The target is a phage tail assembly protein.

Target sequence: MKHEVIINNKKYEMPKMDVDTYMEYLEIRDDIMGTEKKNGLYTAAQFRKMMDCICMVYGNQFTVDELKDKDTGLGVAAIIMEFASIETSLGDEVNAKVEKLQENFSNGK

Starting minibinder: SIREEFERRLAFLRQLEPDLQEEYRQIPPDNPLRREQYQKLLRYFKKVLRRFIRRFKRSVREEQ

Co-folded model of the target and the binder:
């Protein structure tokens, strides 16, 4: 299923991720997740990497300036959530099937 | 401990939701595309929260 973001008064679809892009995404994600476990205070460098990562996984169809634009882009919380949604998009079809099976067993409790 | 980690991550997620809701509240009503994007993100927040709670329950069970 295709994943999209709406900025710049336009819808952008996430292209299929190549291996190099996926590996770089994983490195950034692990850094961000480590900060979230500690208390969620990102450095400016981490937040910039997060924005760079969003642009990268969308094939650089838009720039960081467009992503963060006050009028047509996303605010701080929305950027964090958009970054968090990338992992969900990558595994949704498989993970959703597994989660449905697990929910059925758990709900029987 | 797993309980302490759960509480820290839950506090992080709880703070993210009101910040996202405030950003959504400030979008003018005549900007339907930006509102659509934020509505999608708010739906994802609920999904992320449910997944986090399920993973915590699983972790407690596996430690027994």
């Amino acid at each position: 299923m295709k994943h999209e973001v709406i900025i710049n008064n336009k819808k952008y679809e996430m292209p299929k991720m190549d291996v190099d892009t996926y590996m770089e995404y994983l490195e950034i994600r692990d850094d961000i997740m480590g900060t979230e476990k500690k208390n969620g205070l990102y450095t400016a460098a981490q937040f910039r990497k997060m924005m760079d990562c969003i642009c990268m996984v969308y094939g650089n169809q838009f720039t960081v300036d467009e992503l963060k634009d006050k009028d047509t882009g996303l605010g701080v919380a929305a950027i964090i959530m958009e970054f968090a949604s990338i992992e969900t998009s990558l595994g949704d079809e498989v993970n959703a099937k597994v989660e449905k099976l697990q929910e059925n067993f758990s709900n029987g409790k | 401990s797993i309980r302490e980690e759960f509480e820290r991550r839950l506090a992080f997620l709880r703070q993210l939701e009101p910040d996202l809701q405030e950003e959504y509240r400030q979008i003018p009503p005549d900007n339907p595309l930006r509102r659509e994007q934020y509505q999608k993100l708010l739906r994802y927040f609920k999904k992320v929260l449910r997944r986090f709670i399920r993973r915590f329950k699983r972790s407690v069970r596996e430690e027994q």

All structures here are models, and whether a change strengthens, weakens or maintains binding is computed rather than measured.

## Variant 1: F12Y, Y38F, R51Y

In the binder's first helix, Phe12 rests against the target's Glu36, Gly40 and Tyr42. In its second, Tyr38 hydrogen-bonds to the backbone of target Gly75 and touches Ala78, while Arg51 forms a salt bridge with target Asp92. Here F12Y, Y38F and R51Y are examined together. Predicted binding is greatly diminished, and the starting design is kept.

The variant cannot be placed reliably on the target. It adds a hydroxyl at a packing site, removes a hydrogen-bonding one and gives up a charge pair, any of which could be responsible.

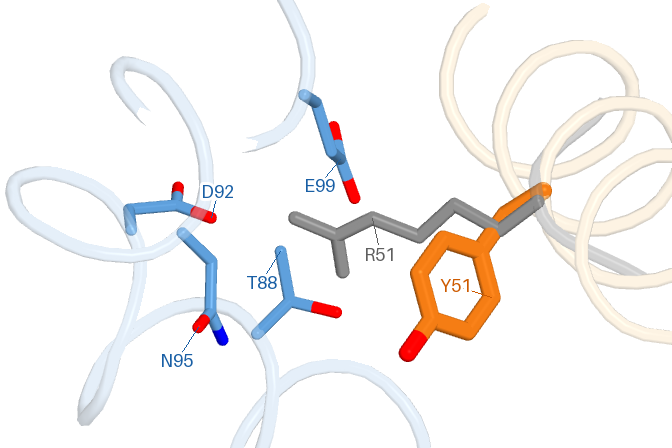
R51Y, overlaid on the earlier pose near Thr88, Asp92 and Asn95, with the old side chain gray, the new one orange and target residues blue. Here and below, any dashes link polar atoms that lie close in one sampled model; only those that persist from model to model count as bonds in the text.

## Variant 2: Y44N, R51A

Binder Tyr44, in the second helix, lies against the target's His3 and Ser85, and binder Arg51 pairs with Asp92. If you make Y44N and R51A, predicted binding goes up, and this becomes the best design so far.

Asn44 only grazes target Met81 and Ser85, and Ala51 hardly reaches Thr88. Binder Gln37 also loses its hydrogen bond to target Glu82. The contacts do not explain the gain, though they suggest that neither large side chain is essential.

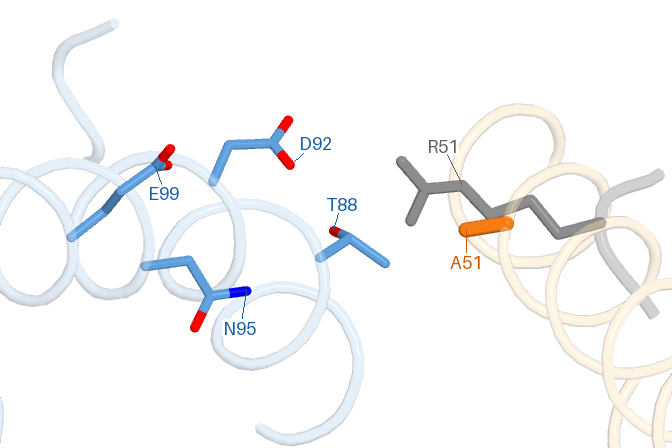
R51A, shown with target Thr88, Asp92, Asn95 and Glu99.

## Variant 3: L20I, R34L, F45Q

Leu20, in the binder's first helix, touches target Ala77, Ala78 and Met81. In the second, Arg34 hydrogen-bonds to the backbone of target Lys70, Asp71 and Gly73, and Phe45 leans on Met81. Against the target, L20I, R34L and F45Q make for a better predicted binder, and all three are carried forward.

Ile20 keeps Ala77 and Met81, Gln45 still meets Met81, and Leu34 brushes target Ile6 and the loop from Asp71 to Leu74. Leucine may suit this partly nonpolar spot better than a long, charged arginine, but no change can be credited alone.

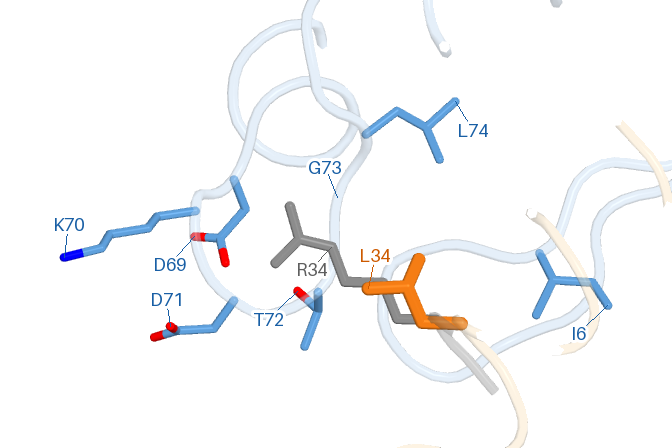
R34L, beside target Ile6 and the stretch from Asp69 to Leu74.

## Variant 4: N31L, L33V

Asn31, in the binder's connecting loop, hydrogen-bonds to the backbone of target Asp71. Nearby, binder Leu33 contacts target Ile6 and Asn9. With N31L and L33V, the binder is predicted to bind more weakly than the best design so far, which is retained.

Leu31 has no side-chain group for that hydrogen bond, and the shorter Val33 reaches only Ile6. These losses probably outweigh small gains by binder Arg8 and Arg9.

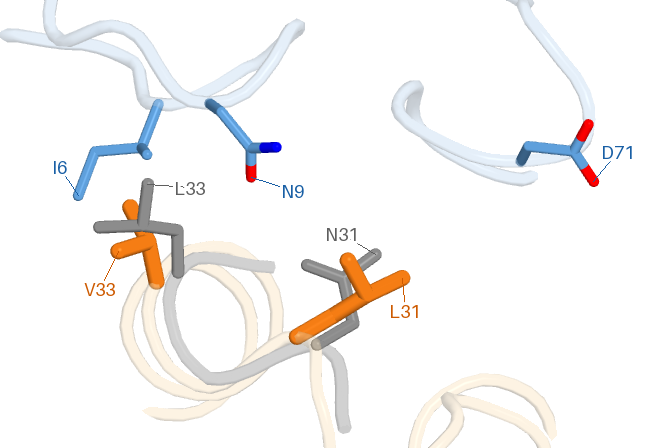
L33V and N31L, with target Ile6, Asn9 and Asp71.

## Variant 5: E36I, R55H

Both positions are in the binder's second helix. Glu36 touches target Ile6 and pairs with Lys11, but sits near the like-charged Glu4. Binder Arg55 pairs with target Glu87. When E36I and R55H are examined, modelled binding is essentially unaffected, and neither is adopted.

Ile36 keeps the Ile6 contact, while His55 finds no lasting partner. Both salt bridges appear dispensable, although relief of the repulsion from Glu4 may offset their loss.

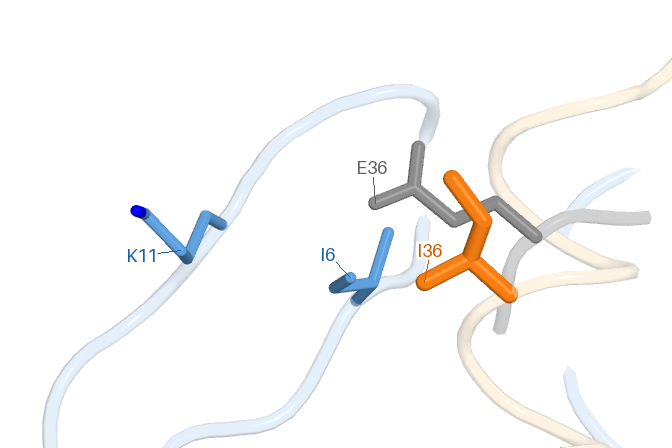
E36I, next to target Ile6 and Lys11.

## Variant 6: E23I, R55E

Glu23, in the binder's first helix, lies against target Gly75 and Ala77 and hydrogen-bonds to the backbone of Val76, Ala77 and Ala78. Binder Arg55 pairs with target Glu87. If you make E23I and R55E, predicted binding goes down sharply, and the variant is dropped.

No dependable pose emerges. Target Val76 begins a helix, where exposed backbone NH groups welcome a carboxylate, and isoleucine cannot accept their hydrogen bonds. Glu55 may add repulsion from Glu87.

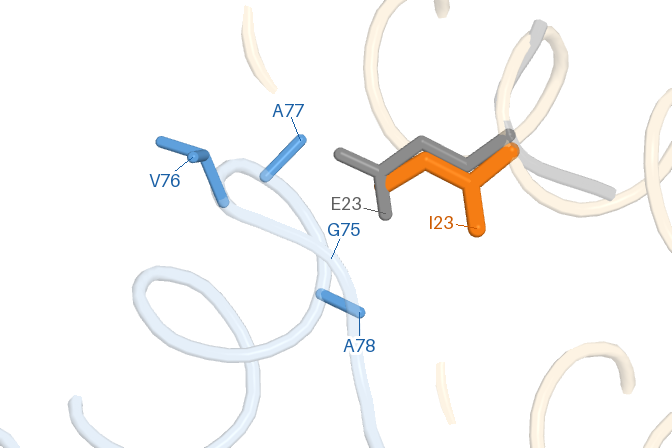
E23I, overlaid on the earlier pose beside target Gly75, Val76, Ala77 and Ala78.

## Variant 7: K40L, R58F, E62K

In the binder's second helix, Lys40 forms a salt bridge with target Glu4, while Arg58 and Glu62 have no stable partner on the target. Together, K40L, R58F and E62K make for a binder of about the same predicted strength, so the best design so far stands.

Leu40 settles against target Ile6, perhaps replacing the charge pair with nonpolar contact of similar worth. Phe58 and Lys62 remain outside the interface.

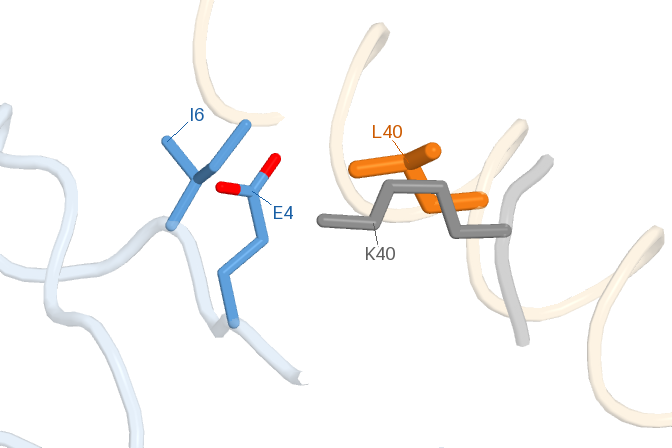
K40L, with target Glu4 and Ile6.

## Variant 8: E5D, A51R

Glu5, early in the binder's first helix, pairs with target Lys37, and binder Ala51 makes no persistent contact. With E5D and A51R, the binder is predicted to bind more strongly, and it becomes the best design so far.

Asp5 touches Lys37 without the salt bridge, and binder Arg8 and Arg9 gain packing along target Glu36 to Lys38. The restored Arg51 skims a patch that includes target Glu87 and Asp92, where positive charge may help. Since arginine was removed in the improved variant 2, however, the gain could equally come from the first helix.

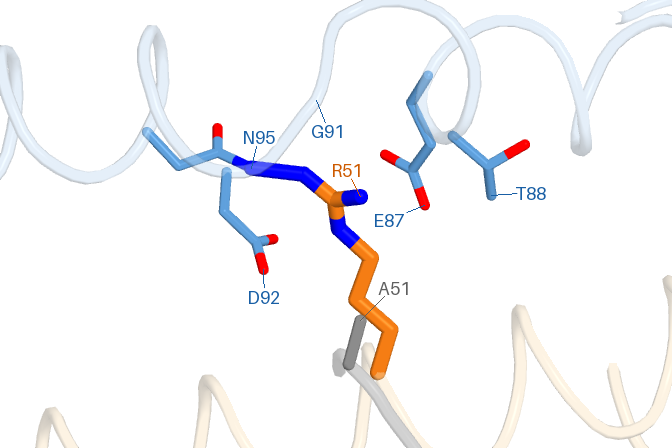
A51R, facing target Glu87, Thr88, Gly91, Asp92 and Asn95.

## Variant 9: L42M, V48T

In the binder's second helix, Leu42 has no regular target contact, while Val48 sits against target Met81 and Ala84. Here L42M and V48T are examined. Predicted binding is greatly diminished, and both are discarded.

Thr48 keeps Met81 but loses Ala84. Threonine resembles valine in shape, so the trouble may be a hydroxyl on a nonpolar patch. Met42 stays off the target but could disturb the binder's own packing.

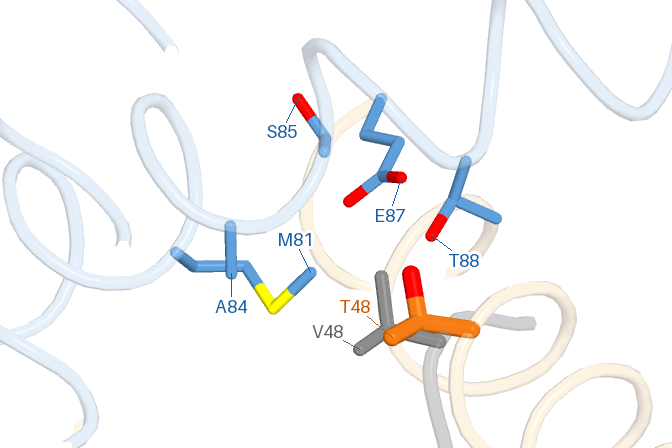
V48T, among target Met81, Ala84, Ser85, Glu87 and Thr88.

## Variant 10: D5Y, E23K

Binder Asp5 touches target Lys37, and binder Glu23 hydrogen-bonds to the target backbone from Val76 to Ala78. If you make D5Y and E23K, predicted binding falls steeply, and neither is kept.

The model offers no trustworthy placement. Lysine cannot accept those hydrogen bonds, and it brings positive charge to a helix end that favors negative charge. That is the likely cause, although Tyr5 may contribute.

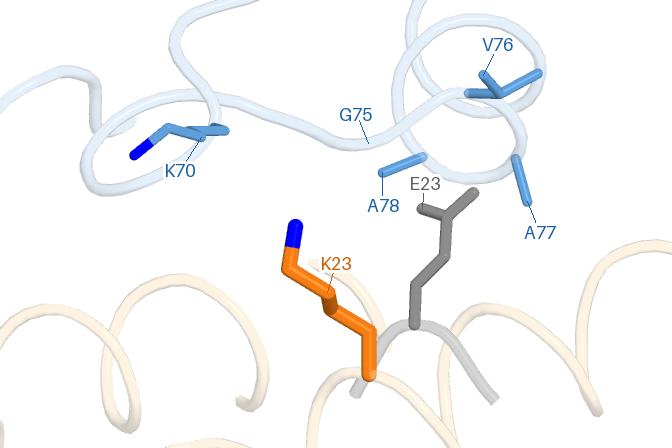
E23K, with target Lys70 and Gly75 through Ala78.

## Variant 11: L34I, R51H

Binder Leu34 lightly touches target Ile6 and the Asp71 to Leu74 loop, while binder Arg51 skims the surface around target Asp92. L34I and R51H make for a worse predicted binder and are set aside.

Ile34 rests on target Gly73, and His51 on Thr88. Firmer local contact evidently need not help. Isoleucine branches close to the backbone and may fit less well than leucine, while histidine gives up most of the charge facing an acidic patch.

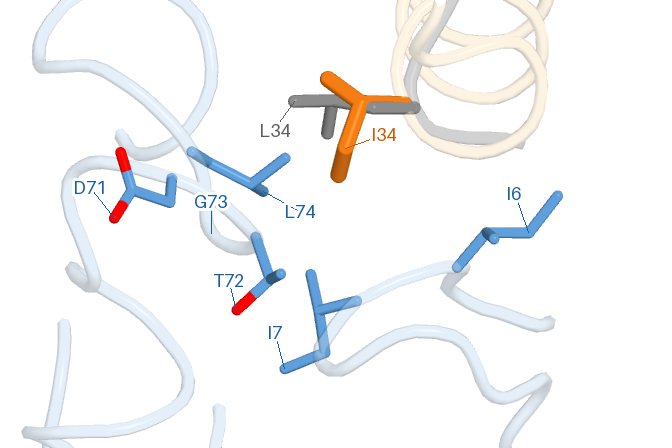
L34I, near target Ile6, Ile7 and Asp71 through Leu74.

## Variant 12: R8Y, L34V

Arg8, in the binder's first helix, lies along target Lys37 and Lys38 and hydrogen-bonds to the Lys37 backbone. Binder Leu34 brushes the target's Asp71 loop. With R8Y and L34V, the binder is predicted to bind more weakly than the best design so far, which stays in place.

Tyr8 spreads across target Glu36 to Asn39 and forms new backbone hydrogen bonds, and Val34 touches Thr72. However, binder Arg9 loses its packing against target Met33, Glu36 and Lys37. The ring may gain its contacts at its neighbor's expense, or valine may fit poorly.

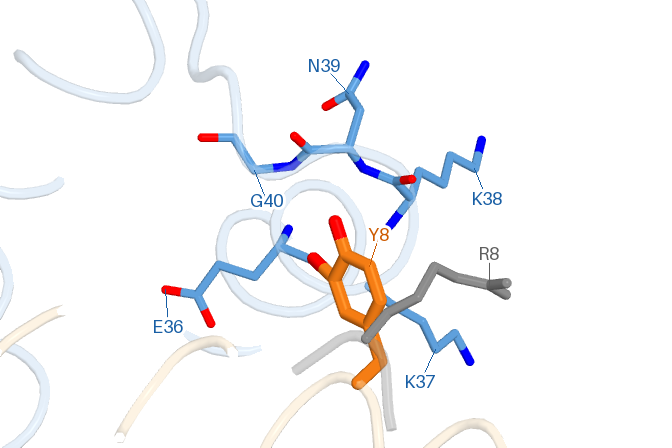
R8Y, alongside target Glu36 through Gly40.

## Variant 13: K47E, V48A

In the binder's second helix, Lys47 now only grazes target Met1, while Val48 contacts Met81 and Ala84. When K47E and V48A are examined, modelled binding is diminished, and the variant is not retained.

Glu47 has no consistent partner, and Ala48 scarcely reaches target Met81 and Thr88. The first helix also sheds contacts. As in variant 9, the result fits a need for valine's nonpolar bulk, though the charge reversal may share the blame.

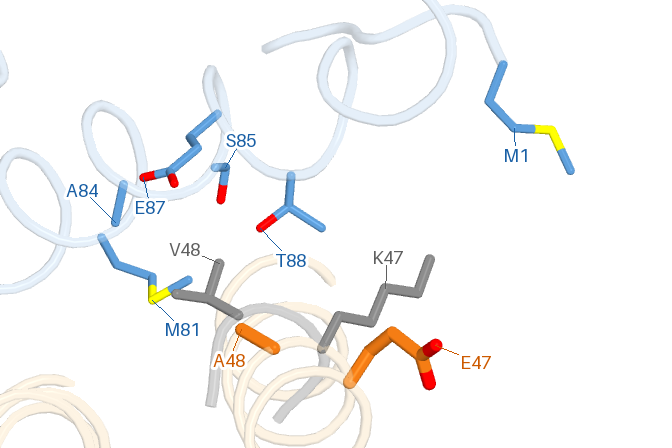
V48A and K47E, with target Met1, Met81, Ala84 and Thr88.

## Variant 14: I20L, E36N, L41H

Binder Ile20 touches target Ala77 and Met81, and binder Glu36 meets target Ile6 and Lys11. Leu41, in the binder's second helix, nestles among target Ala78, Met81 and Glu82. If you make I20L, E36N and L41H, predicted binding goes down a long way, and all are rejected.

Leu20 regains Ala78, but Asn36 loses hold of the target. His41 keeps the same neighbors and hydrogen-bonds to Glu82, while binder Gln37 loses its own bond to that residue. A polar ring at a largely nonpolar site and the lost contacts at position 36 are both plausible costs.

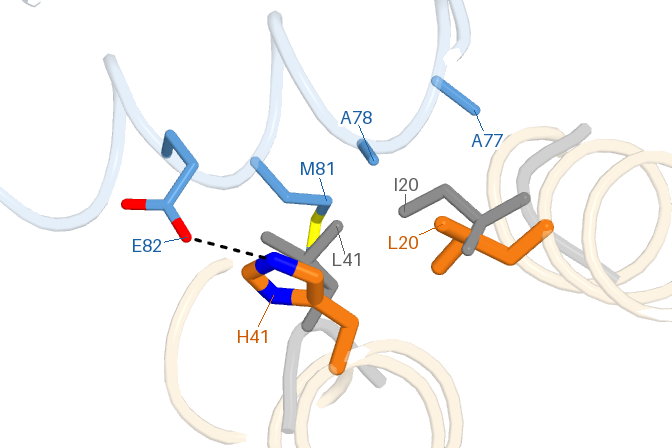
L41H and I20L, against target Ala77, Ala78, Met81 and Glu82.

## Variant 15: R8F, Q37F

Binder Arg8 hydrogen-bonds to the backbone of target Lys37. Gln37, in the binder's second helix, lies on target Val5 and Ile6 and hydrogen-bonds to the Ile6 backbone and to Glu82. R8F and Q37F make for a far worse predicted binder and are not carried forward.

Both rings find packing, Phe8 on target Lys37 and Lys38, and Phe37 on Val5, Ile6 and Leu74. Neither can supply the old hydrogen bonds, and binder Asn31 loses its bond too. Leaving polar target groups covered but unpaired probably costs more than the rings return.

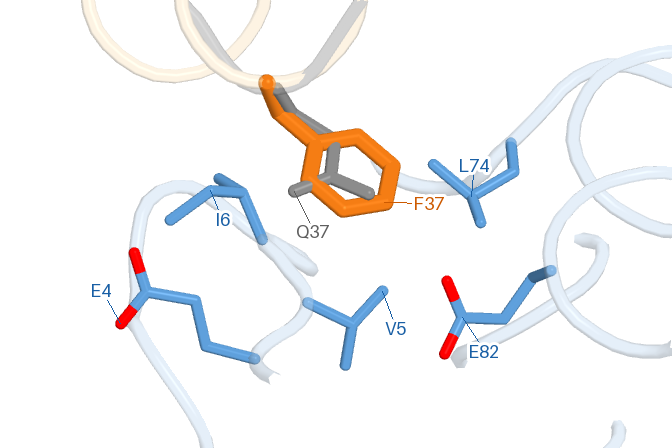
Q37F, with the old binder overlaid on the new pose near target Val5, Ile6, Leu74 and Glu82.

## Variant 16: R8K, L41R

Binder Arg8 contacts target Lys37 and Lys38, and binder Leu41 sits among target Ala78, Met81 and Glu82. With R8K and L41R, the binder is predicted to bind far more weakly than the best design so far, which is kept.

No convincing pose is found. R8K preserves charge, so suspicion falls mainly on Arg41, which would force a large charged group into a mostly nonpolar site. The nearby Glu82 apparently cannot rescue it.

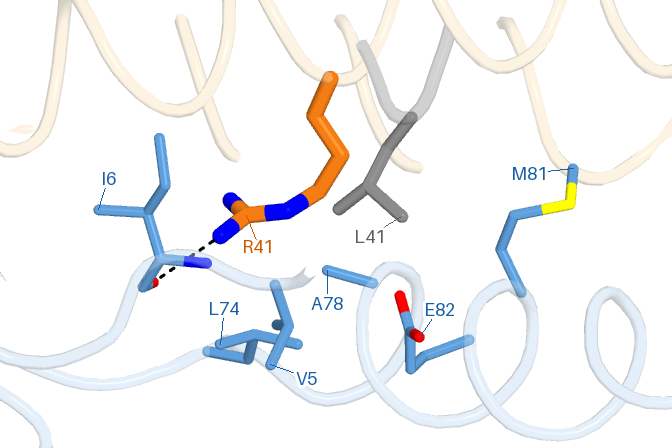
L41R, surrounded by target Val5, Ile6, Leu74, Ala78, Met81 and Glu82.

## Variant 17: L34F, E36D

Binder Leu34 brushes the target's Asp71 loop, and binder Glu36 reaches target Ile6 and Lys11. Here L34F and E36D are examined. Predicted binding is greatly diminished, and neither is adopted.

Phe34 lies on target Asp71 and Thr72, while Asp36 keeps its charge but loses both partners. Because isoleucine was tolerated at position 36 in variant 5, reaching Ile6 may matter more than charge. The bulky Phe34 could also contribute, as contacts rearrange elsewhere.

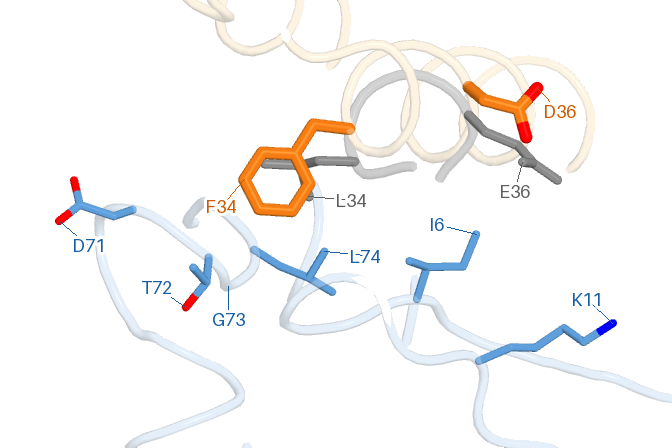
L34F and E36D, with target Ile6, Lys11 and Asp71 through Leu74.

## Variant 18: E23D, E36D

Binder Glu23 hydrogen-bonds to the target backbone from Val76 to Ala78, and binder Glu36 contacts target Ile6 and Lys11. If you make E23D and E36D, shortening each by one carbon, predicted binding drops sharply, and the variant is discarded.

Asp23 merely grazes target Gly75 and Val76, Asp36 just reaches Asn9, and the binder shifts position. The same charge on a shorter side chain seems insufficient, although the two changes cannot be separated.

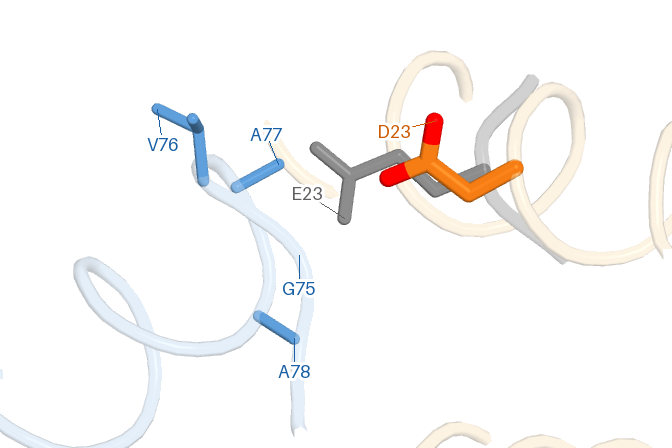
E23D, beside target Gly75, Val76, Ala77 and Ala78.

## The final design

Variant 8 is the best overall, with a confidently modelled interface and much stronger predicted binding than the start. It carries E5D, L20I, R34L, Y44N and F45Q, with Arg51 restored.

Final sequence: SIREDFERRLAFLRQLEPDIQEEYRQIPPDNPLLREQYQKLLRNQKKVLRRFIRRFKRSVREEQ

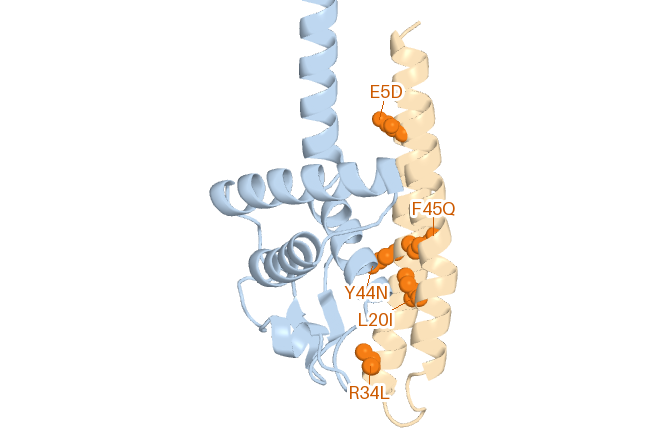
The final complex, with the target pale blue, the binder pale orange and side chains that differ from the start as orange spheres.

## What the target favors

Every variant combines changes, so preferences at single positions are inferences. The predictions favor a nonpolar center, with binder Leu16, Ile20, Leu41 and Val48 covering the target helix from Ala77 to Ala84, and Phe12 against target Tyr42 and Ile80. Around it they favor hydrogen bonds to the target backbone, most clearly from a full-length glutamate at binder position 23, and also from Arg8, Asn31, Gln37 and Tyr38. Near target Ile6, they favor leucine at binder positions 33 and 34 and a side chain at 36 that can reach it.

The salt bridges of binder Lys40 and Arg55 appear negotiable, and positions 58 and 62 lie outside the interface. The predictions argue against polar residues at 41 or 48, shortened side chains at 23 or 36, and trading backbone hydrogen bonds for nonpolar bulk.